Side-chain substitutions in a nanobody against a Hyphomicrobiales antibiotic biosynthesis monooxygenase

A largely helical surface that mixes nonpolar and charged side chains poses a chemical problem: a binder has to cover the greasy parts while leaving nearby charges either paired or exposed to water. The site studied here, on an antibiotic biosynthesis monooxygenase from Hyphomicrobiales, was such a surface. All structures and outcomes came from computational prediction, and none was checked by experiment.

Target sequence: MSEKEHEQTGPIFAAIRRGKVKPGTAEEFAARVKAGALPAMKKMDGFKAYFLVAGAEDTIIAVSLFTNKAVAETSTQTLMPWIKENLGPLLASPTEAIDGEVIVSDTA

Starting nanobody sequence: EVQLQASGGGLVQAGGSLRLSCAASRSLDDSVYNGWYRQAPGKQRELVASILDEKITLYPDSVKGRFAISRDNAENTVYLQMNSLKPEDTAVYYCNTVRKSGRQFWGQGTQVTVSS

Predicted structure:
Amino acid sequence: MSEKEHEQTGPIFAAIRRGKVKPGTAEEFAARVKAGALPAMKKMDGFKAYFLVAGAEDTIIAVSLFTNKAVAETSTQTLMPWIKENLGPLLASPTEAIDGEVIVSDTA
Amino acid sequence: EVQLQASGGGLVQAGGSLRLSCAASRSLDDSVYNGWYRQAPGKQRELVASILDEKITLYPDSVKGRFAISRDNAENTVYLQMNSLKPEDTAVYYCNTVRKSGRQFWGQGTQVTVSS
């Protein structure tokens, strides 16, 4: 069993949004995330990681990982106006929210 | 544990300007979001300006081009410049912040009254 700096320090909470972007807009969607939402999330004390995944048929999945549910919820609420204004126009439909506690994590 | 004090409200004629100030009891370095909201009697509180990550501003259409939010980290103060004021802007104005901890803090309101 490894020591200190490699131990998992507690539960991780995932805020996941799944949806579709309008055809041809995924690159712009990613650029806007990198310029706006991501810098703000990274300043939150509980922020752990962010993944923006492009899937088949214009699918976009945003995965935000935080050290606790409360920070994840506050981060989402804080960003929602910005998301609606800046990412909303690139979406083909409303996103689905899929949130939960991470029960298995491992990174290389 | 952050106290916010909103000030600068008052009575102004339509077409006039006011600058609101929101002084924070702690450094703004740990504030990731700052917002100005307003509430008129019998109405829901509504966002009128926000600044995210010190640089990303957002305004609803009702005030866009007339209101400007800014923040001064040296003075620990967030400002709302309100130009071309209309009677419909009459409300109590509130400021808030969200800290790196995820905690949200609100100031007490300052009254803005715009006469026609």

In the starting nanobody, CDR1 placed Val32 against target Lys43 and Met44, and Tyr33 against target Thr78. In CDR2, Leu52 lay on target Ala40, Leu79 and Trp82, Asp53 formed a salt bridge with target Lys43, and Ile56 and Leu58 added packing. Framework Lys64 paired with target Glu85, while CDR3 made hydrogen bonds through its backbone. This was the first working design, and each variant was built from and compared with the working design of the moment.

The first variant combined Ile56→Ser in CDR2 with Gly102→Pro in CDR3 and was predicted to bind worse. Ile56 had rested on target Gly36, and the Gly102 backbone had hydrogen-bonded to target Thr74. Serine offers less nonpolar surface and proline restricts the backbone, but the variant could not be placed reliably, and neither substitution could be singled out.

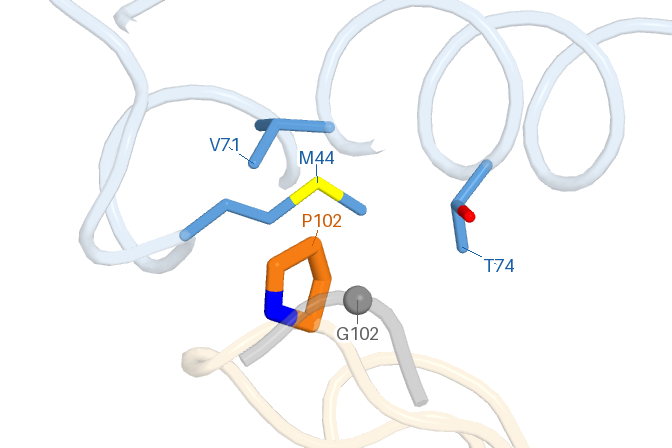
Gly102→Pro, with the old residue in gray, the new in orange, and target Met44, Val71 and Thr74 in blue. Dashes in these pictures mark polar contacts in a single prediction; only those that persist from model to model count as bonds in the text.

With Lys100→Val and Gly102→Tyr, both in CDR3, predicted affinity was far lower. The original residues had made backbone hydrogen bonds to target Asp45 and Thr74, respectively. Added branching and bulk may have disturbed the loop, though there was no dependable structure to confirm this.

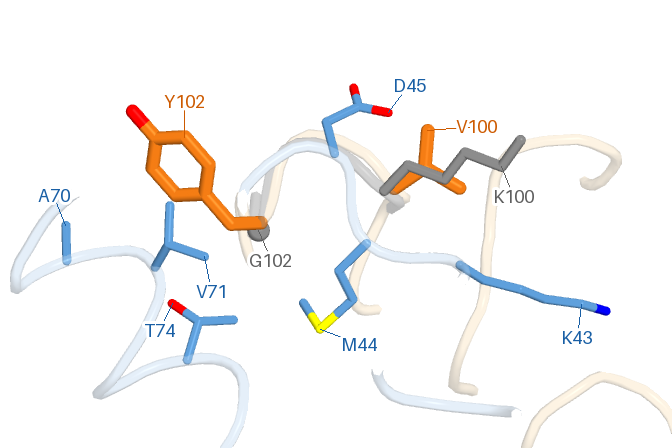
Lys100→Val and Gly102→Tyr near target Lys43, Met44, Asp45, Ala70, Val71 and Thr74.

Tyr33→Trp in CDR1 made binding less likely, by the model. Tyrosine had lain against target Thr78, whereas the variant had no well-defined placement. The larger indole may have fitted that space poorly.

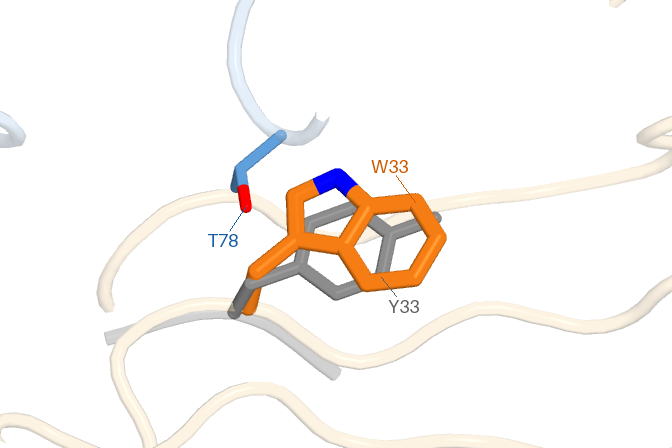
Tyr33→Trp beside target Thr78.

Tyr33→Thr was predicted to bind far worse. The complex was again uncertain, but a short, branched side chain probably could not cover target Thr78 as the ring had.

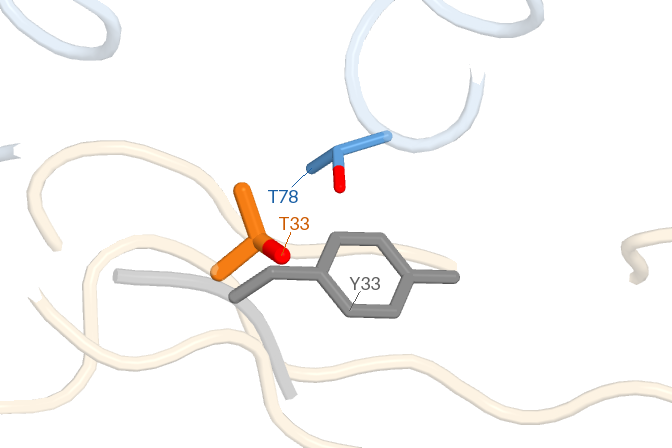
Tyr33→Thr beside target Thr78.

Ile56→Phe and Leu58→Asn, both in CDR2, raised predicted affinity. Phe56 kept the contact with target Gly36 and also reached target Trp82. Asn58 lay on target Pro81 and Trp82 as leucine had, and replaced packing against target Glu85 with a hydrogen bond. The aromatic contact, the polar bond or both could have helped. This variant became the working design.

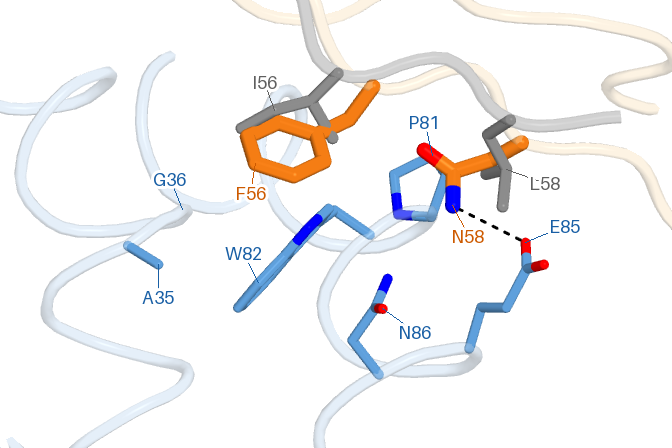
Ile56→Phe and Leu58→Asn among target Ala35, Gly36, Pro81, Trp82, Glu85 and Asn86.

Pairing Asp53→Lys in CDR2 with Ser101→Gly in CDR3 gave much lower predicted affinity. Asp53 had been salt-bridged to target Lys43, while Ser101 had only grazed target Asp45 and Val71. No reliable complex emerged. Repulsion between the lysines was a plausible cause, as was a more flexible CDR3.

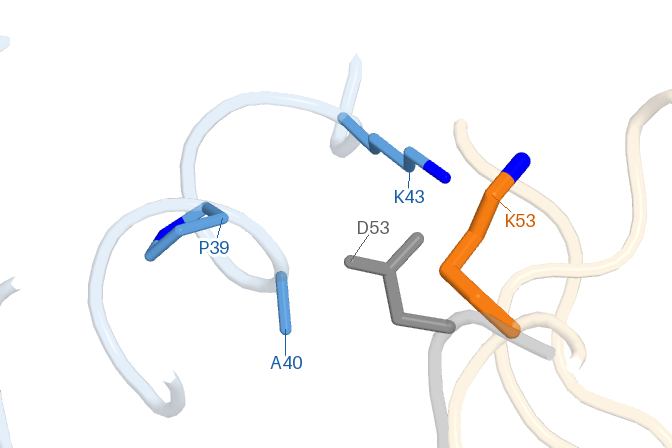
Asp53→Lys, overlaid on the earlier design's pose, with target Pro39, Ala40 and Lys43.

Asn58→Val in CDR2 was predicted to bind better. Valine sat against target Pro81 and Glu85, giving up the hydrogen bond and the contact with target Trp82. Binder Val32 also lost touch with target Lys43, and binder Val98 with target Thr74. These losses did not explain the gain, though a compact nonpolar group may have been cheaper to bury than an amide. Val58 joined Phe56 in the working design.

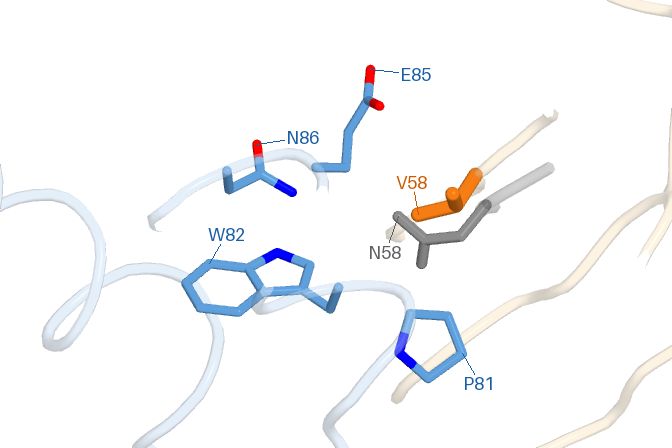
Asn58→Val with target Pro81, Trp82, Glu85 and Asn86.

Lys100→Met in CDR3 lowered predicted affinity. Both residues leaned on target Lys43 and made the same backbone hydrogen bond to target Asp45, so the local contacts offered no explanation. Elsewhere, binder Asp53 lost contact with target Ala40. The lysine's charge may have been useful near the target's aspartate.

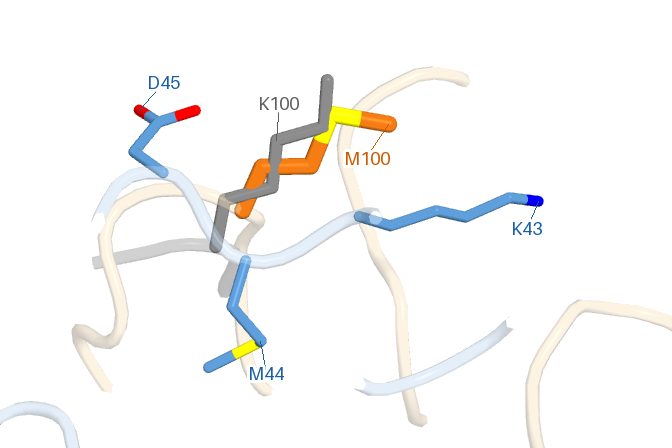
Lys100→Met with target Lys43, Met44 and Asp45.

The CDR2 variant carrying Glu54→Asp and Phe56→Met was less likely to bind, by the model. Glu54 had brushed target Lys43, and the shorter aspartate made no consistent contact. Met56 retained target Gly36 and Trp82 but missed target Ala35, which Phe56 touched in the working design. Binder Val58 gained contact with target Trp82, and binder Asp53 left target Ala40. Losing the flat ring may have mattered, but its effect was not isolated.

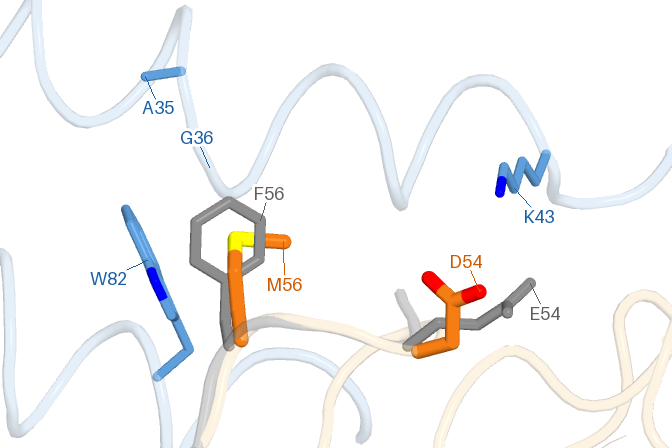
Glu54→Asp and Phe56→Met with target Ala35, Gly36, Lys43 and Trp82.

Asp53→Arg in CDR2 together with Lys100→Asn in CDR3 cut predicted affinity sharply. Both original residues had touched target Lys43, and the variant's placement was uncertain. A positive charge at binder position 53 again suggested repulsion, although the second substitution could have contributed.

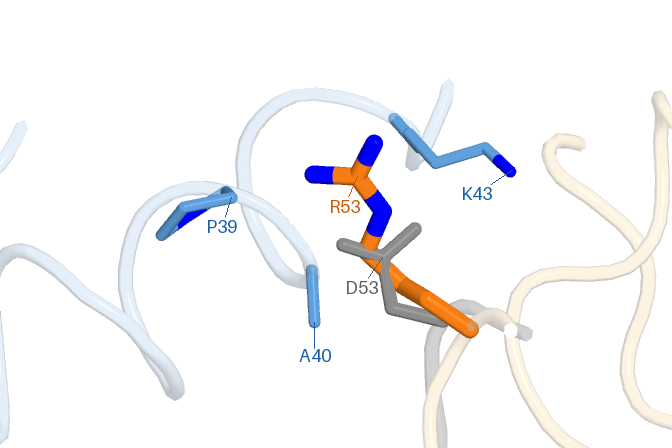
Asp53→Arg with target Pro39, Ala40 and Lys43.

Tyr33→Arg in CDR1 was predicted to bind far worse. In the working design, tyrosine covered target Thr78 and Pro81. Arginine stayed on Thr78 and hydrogen-bonded to the target backbone at Gln77 and Thr78, but lost Pro81. Binder Arg71 also came near the like charge of target Lys43, and binder Asp53 left target Ala40. The new hydrogen bonds apparently could not make up for the ring.

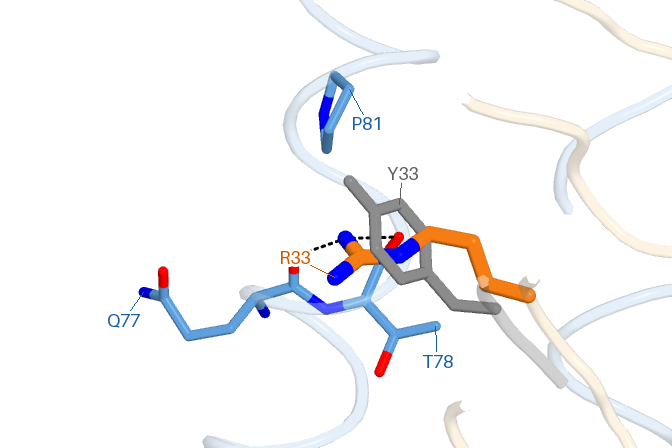
Tyr33→Arg with target Gln77, Thr78 and Pro81.

Asp53→Met in CDR2 left predicted affinity essentially unchanged. Methionine gave up the salt bridge, stayed against target Ala40 and Lys43, and added target Pro39. Nonpolar packing seemed able to replace the charge pair, which suggested that the lysine and arginine variants had suffered from more than a lost bridge. The working design kept Asp53.

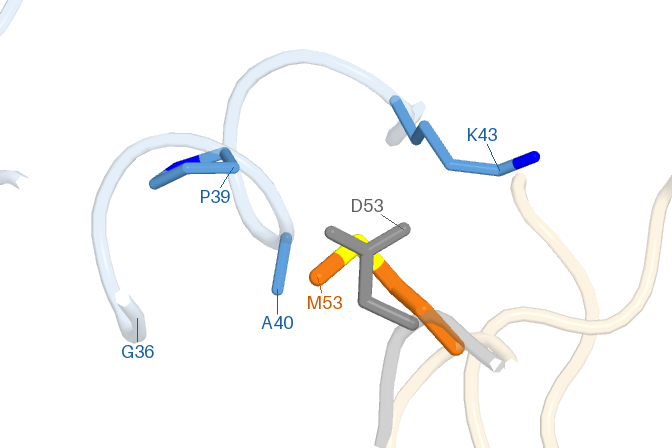
Asp53→Met with target Gly36, Pro39, Ala40 and Lys43.

After Val58→Arg in CDR2, the model rated binding much less likely. Arginine kept the packing on target Pro81 and Glu85 and formed a salt bridge to the latter, but binder Lys64 lost its own bridge to that glutamate. Framework Leu47 also came off target Pro81. The arginine appeared to displace existing interactions, and new contacts from binder Val32 to target Lys43 and from binder Lys55 to the target Ala35 backbone did not compensate.

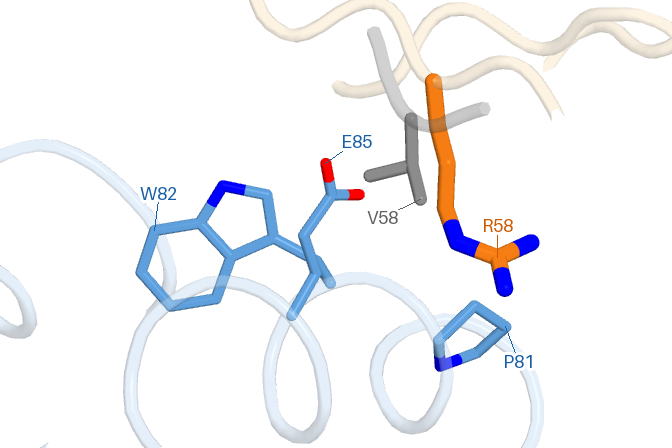
Val58→Arg with target Pro81, Trp82 and Glu85.

Tyr33→Leu in CDR1 with Val98→Leu in CDR3 gave far lower predicted affinity. Leu33 held target Thr78 but lost target Pro81, while Leu98 kept valine's contact with target Thr78 and added target Met44. Binder Asp53 again left target Ala40. The result fitted a preference for tyrosine at position 33, though Leu98 may have shared the cost.

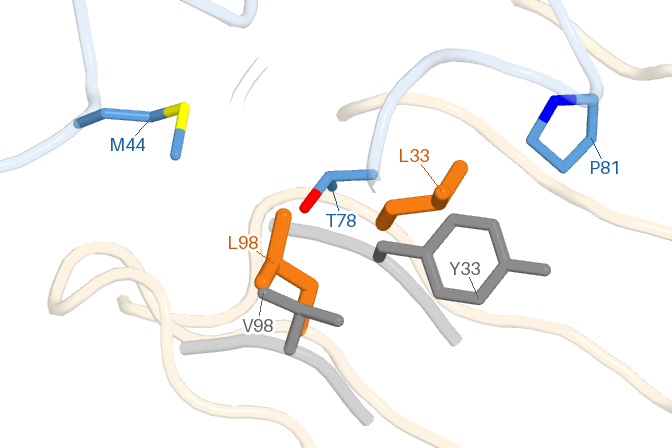
Tyr33→Leu and Val98→Leu with target Met44, Thr78 and Pro81.

Ser101→Arg in CDR3 was predicted to bind worse. Serine had only skimmed target Asp45, Asn68 and Val71. Arginine formed a salt bridge with target Asp45, lay against target Glu5 and hydrogen-bonded to its backbone. Binder Val32 regained target Lys43, and binder Asp53 lost target Ala40. The contacts did not account for the decline; desolvating and ordering a long charged side chain may have cost more than it returned.

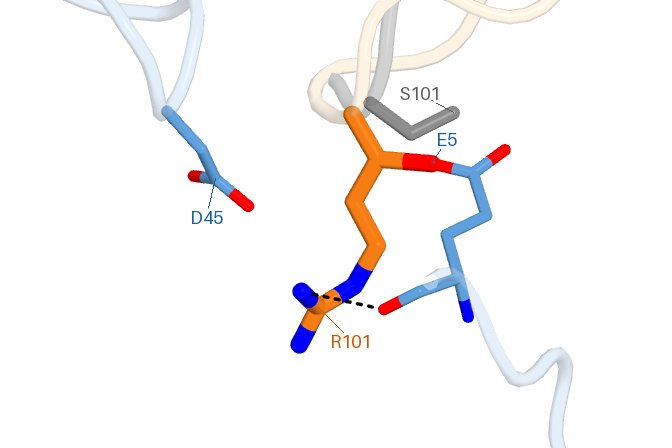
Ser101→Arg, with the old binder overlaid on the new pose, near target Glu5 and Asp45.

Gly102→Pro alone, in CDR3, raised predicted affinity. Glycine in the working design made only faint contact with target Met44, Val71 and Thr74, whereas proline packed against all three. Its ring probably filled this largely nonpolar patch and may have steadied the loop. Binder Asp53 lost target Ala40 here too, so that loss was a poor explanation for earlier declines. The first variant's result might therefore have reflected Ser56 or the different sequence background. Pro102 was kept.

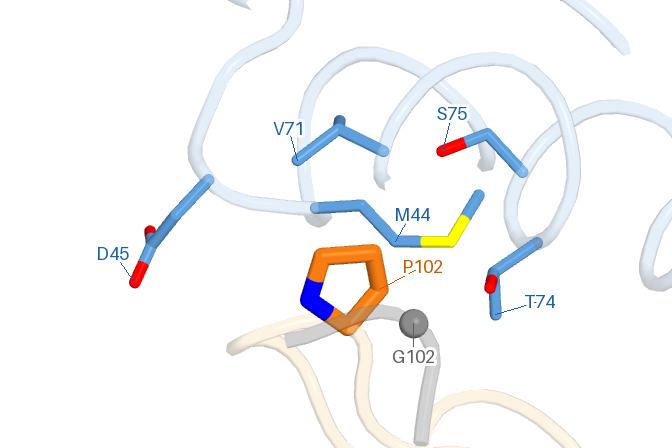
Gly102→Pro with target Met44, Asp45, Val71, Thr74 and Ser75.

The best design overall carried Ile56→Phe, Leu58→Val and Gly102→Pro. It was predicted to bind far better than the starting nanobody, and its interface was modelled with confidence.

Final sequence: EVQLQASGGGLVQAGGSLRLSCAASRSLDDSVYNGWYRQAPGKQRELVASILDEKFTVYPDSVKGRFAISRDNAENTVYLQMNSLKPEDTAVYYCNTVRKSPRQFWGQGTQVTVSS

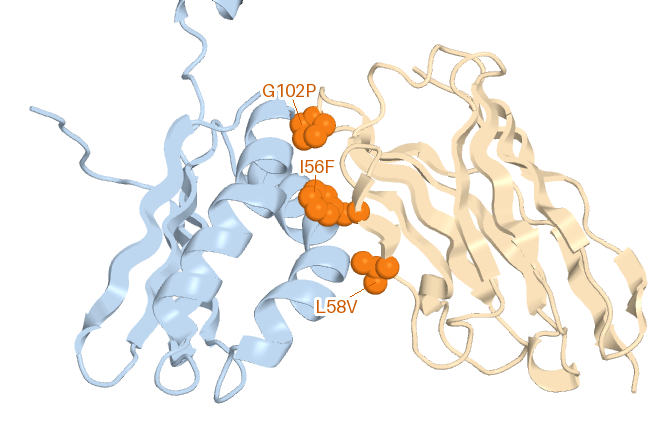
The whole final complex, with the target in pale blue, the binder in pale orange and the side chains that differ from the start as orange spheres.

Taken together, the predictions favored closely fitted nonpolar side chains: phenylalanine at binder position 56 against target Gly36 and Trp82, a compact valine at 58 against target Pro81 and Glu85, and proline at 102 against target Met44, Val71 and Thr74. They preferred binder Tyr33, over target Thr78, to every replacement tried. Binder Val32, Leu47, Leu52 and Val98 supplied further packing, although none was tested alone.

Around the target's charges, the favored design kept binder Lys64 paired with target Glu85, and binder Lys100 bonded through its backbone to target Asp45. Position 53 accepted either aspartate or methionine beside target Lys43. The predictions disfavored arginine at 33, 58 and 101, even when it made new polar contacts, and probably any positive charge at 53, though that was tried only alongside other substitutions.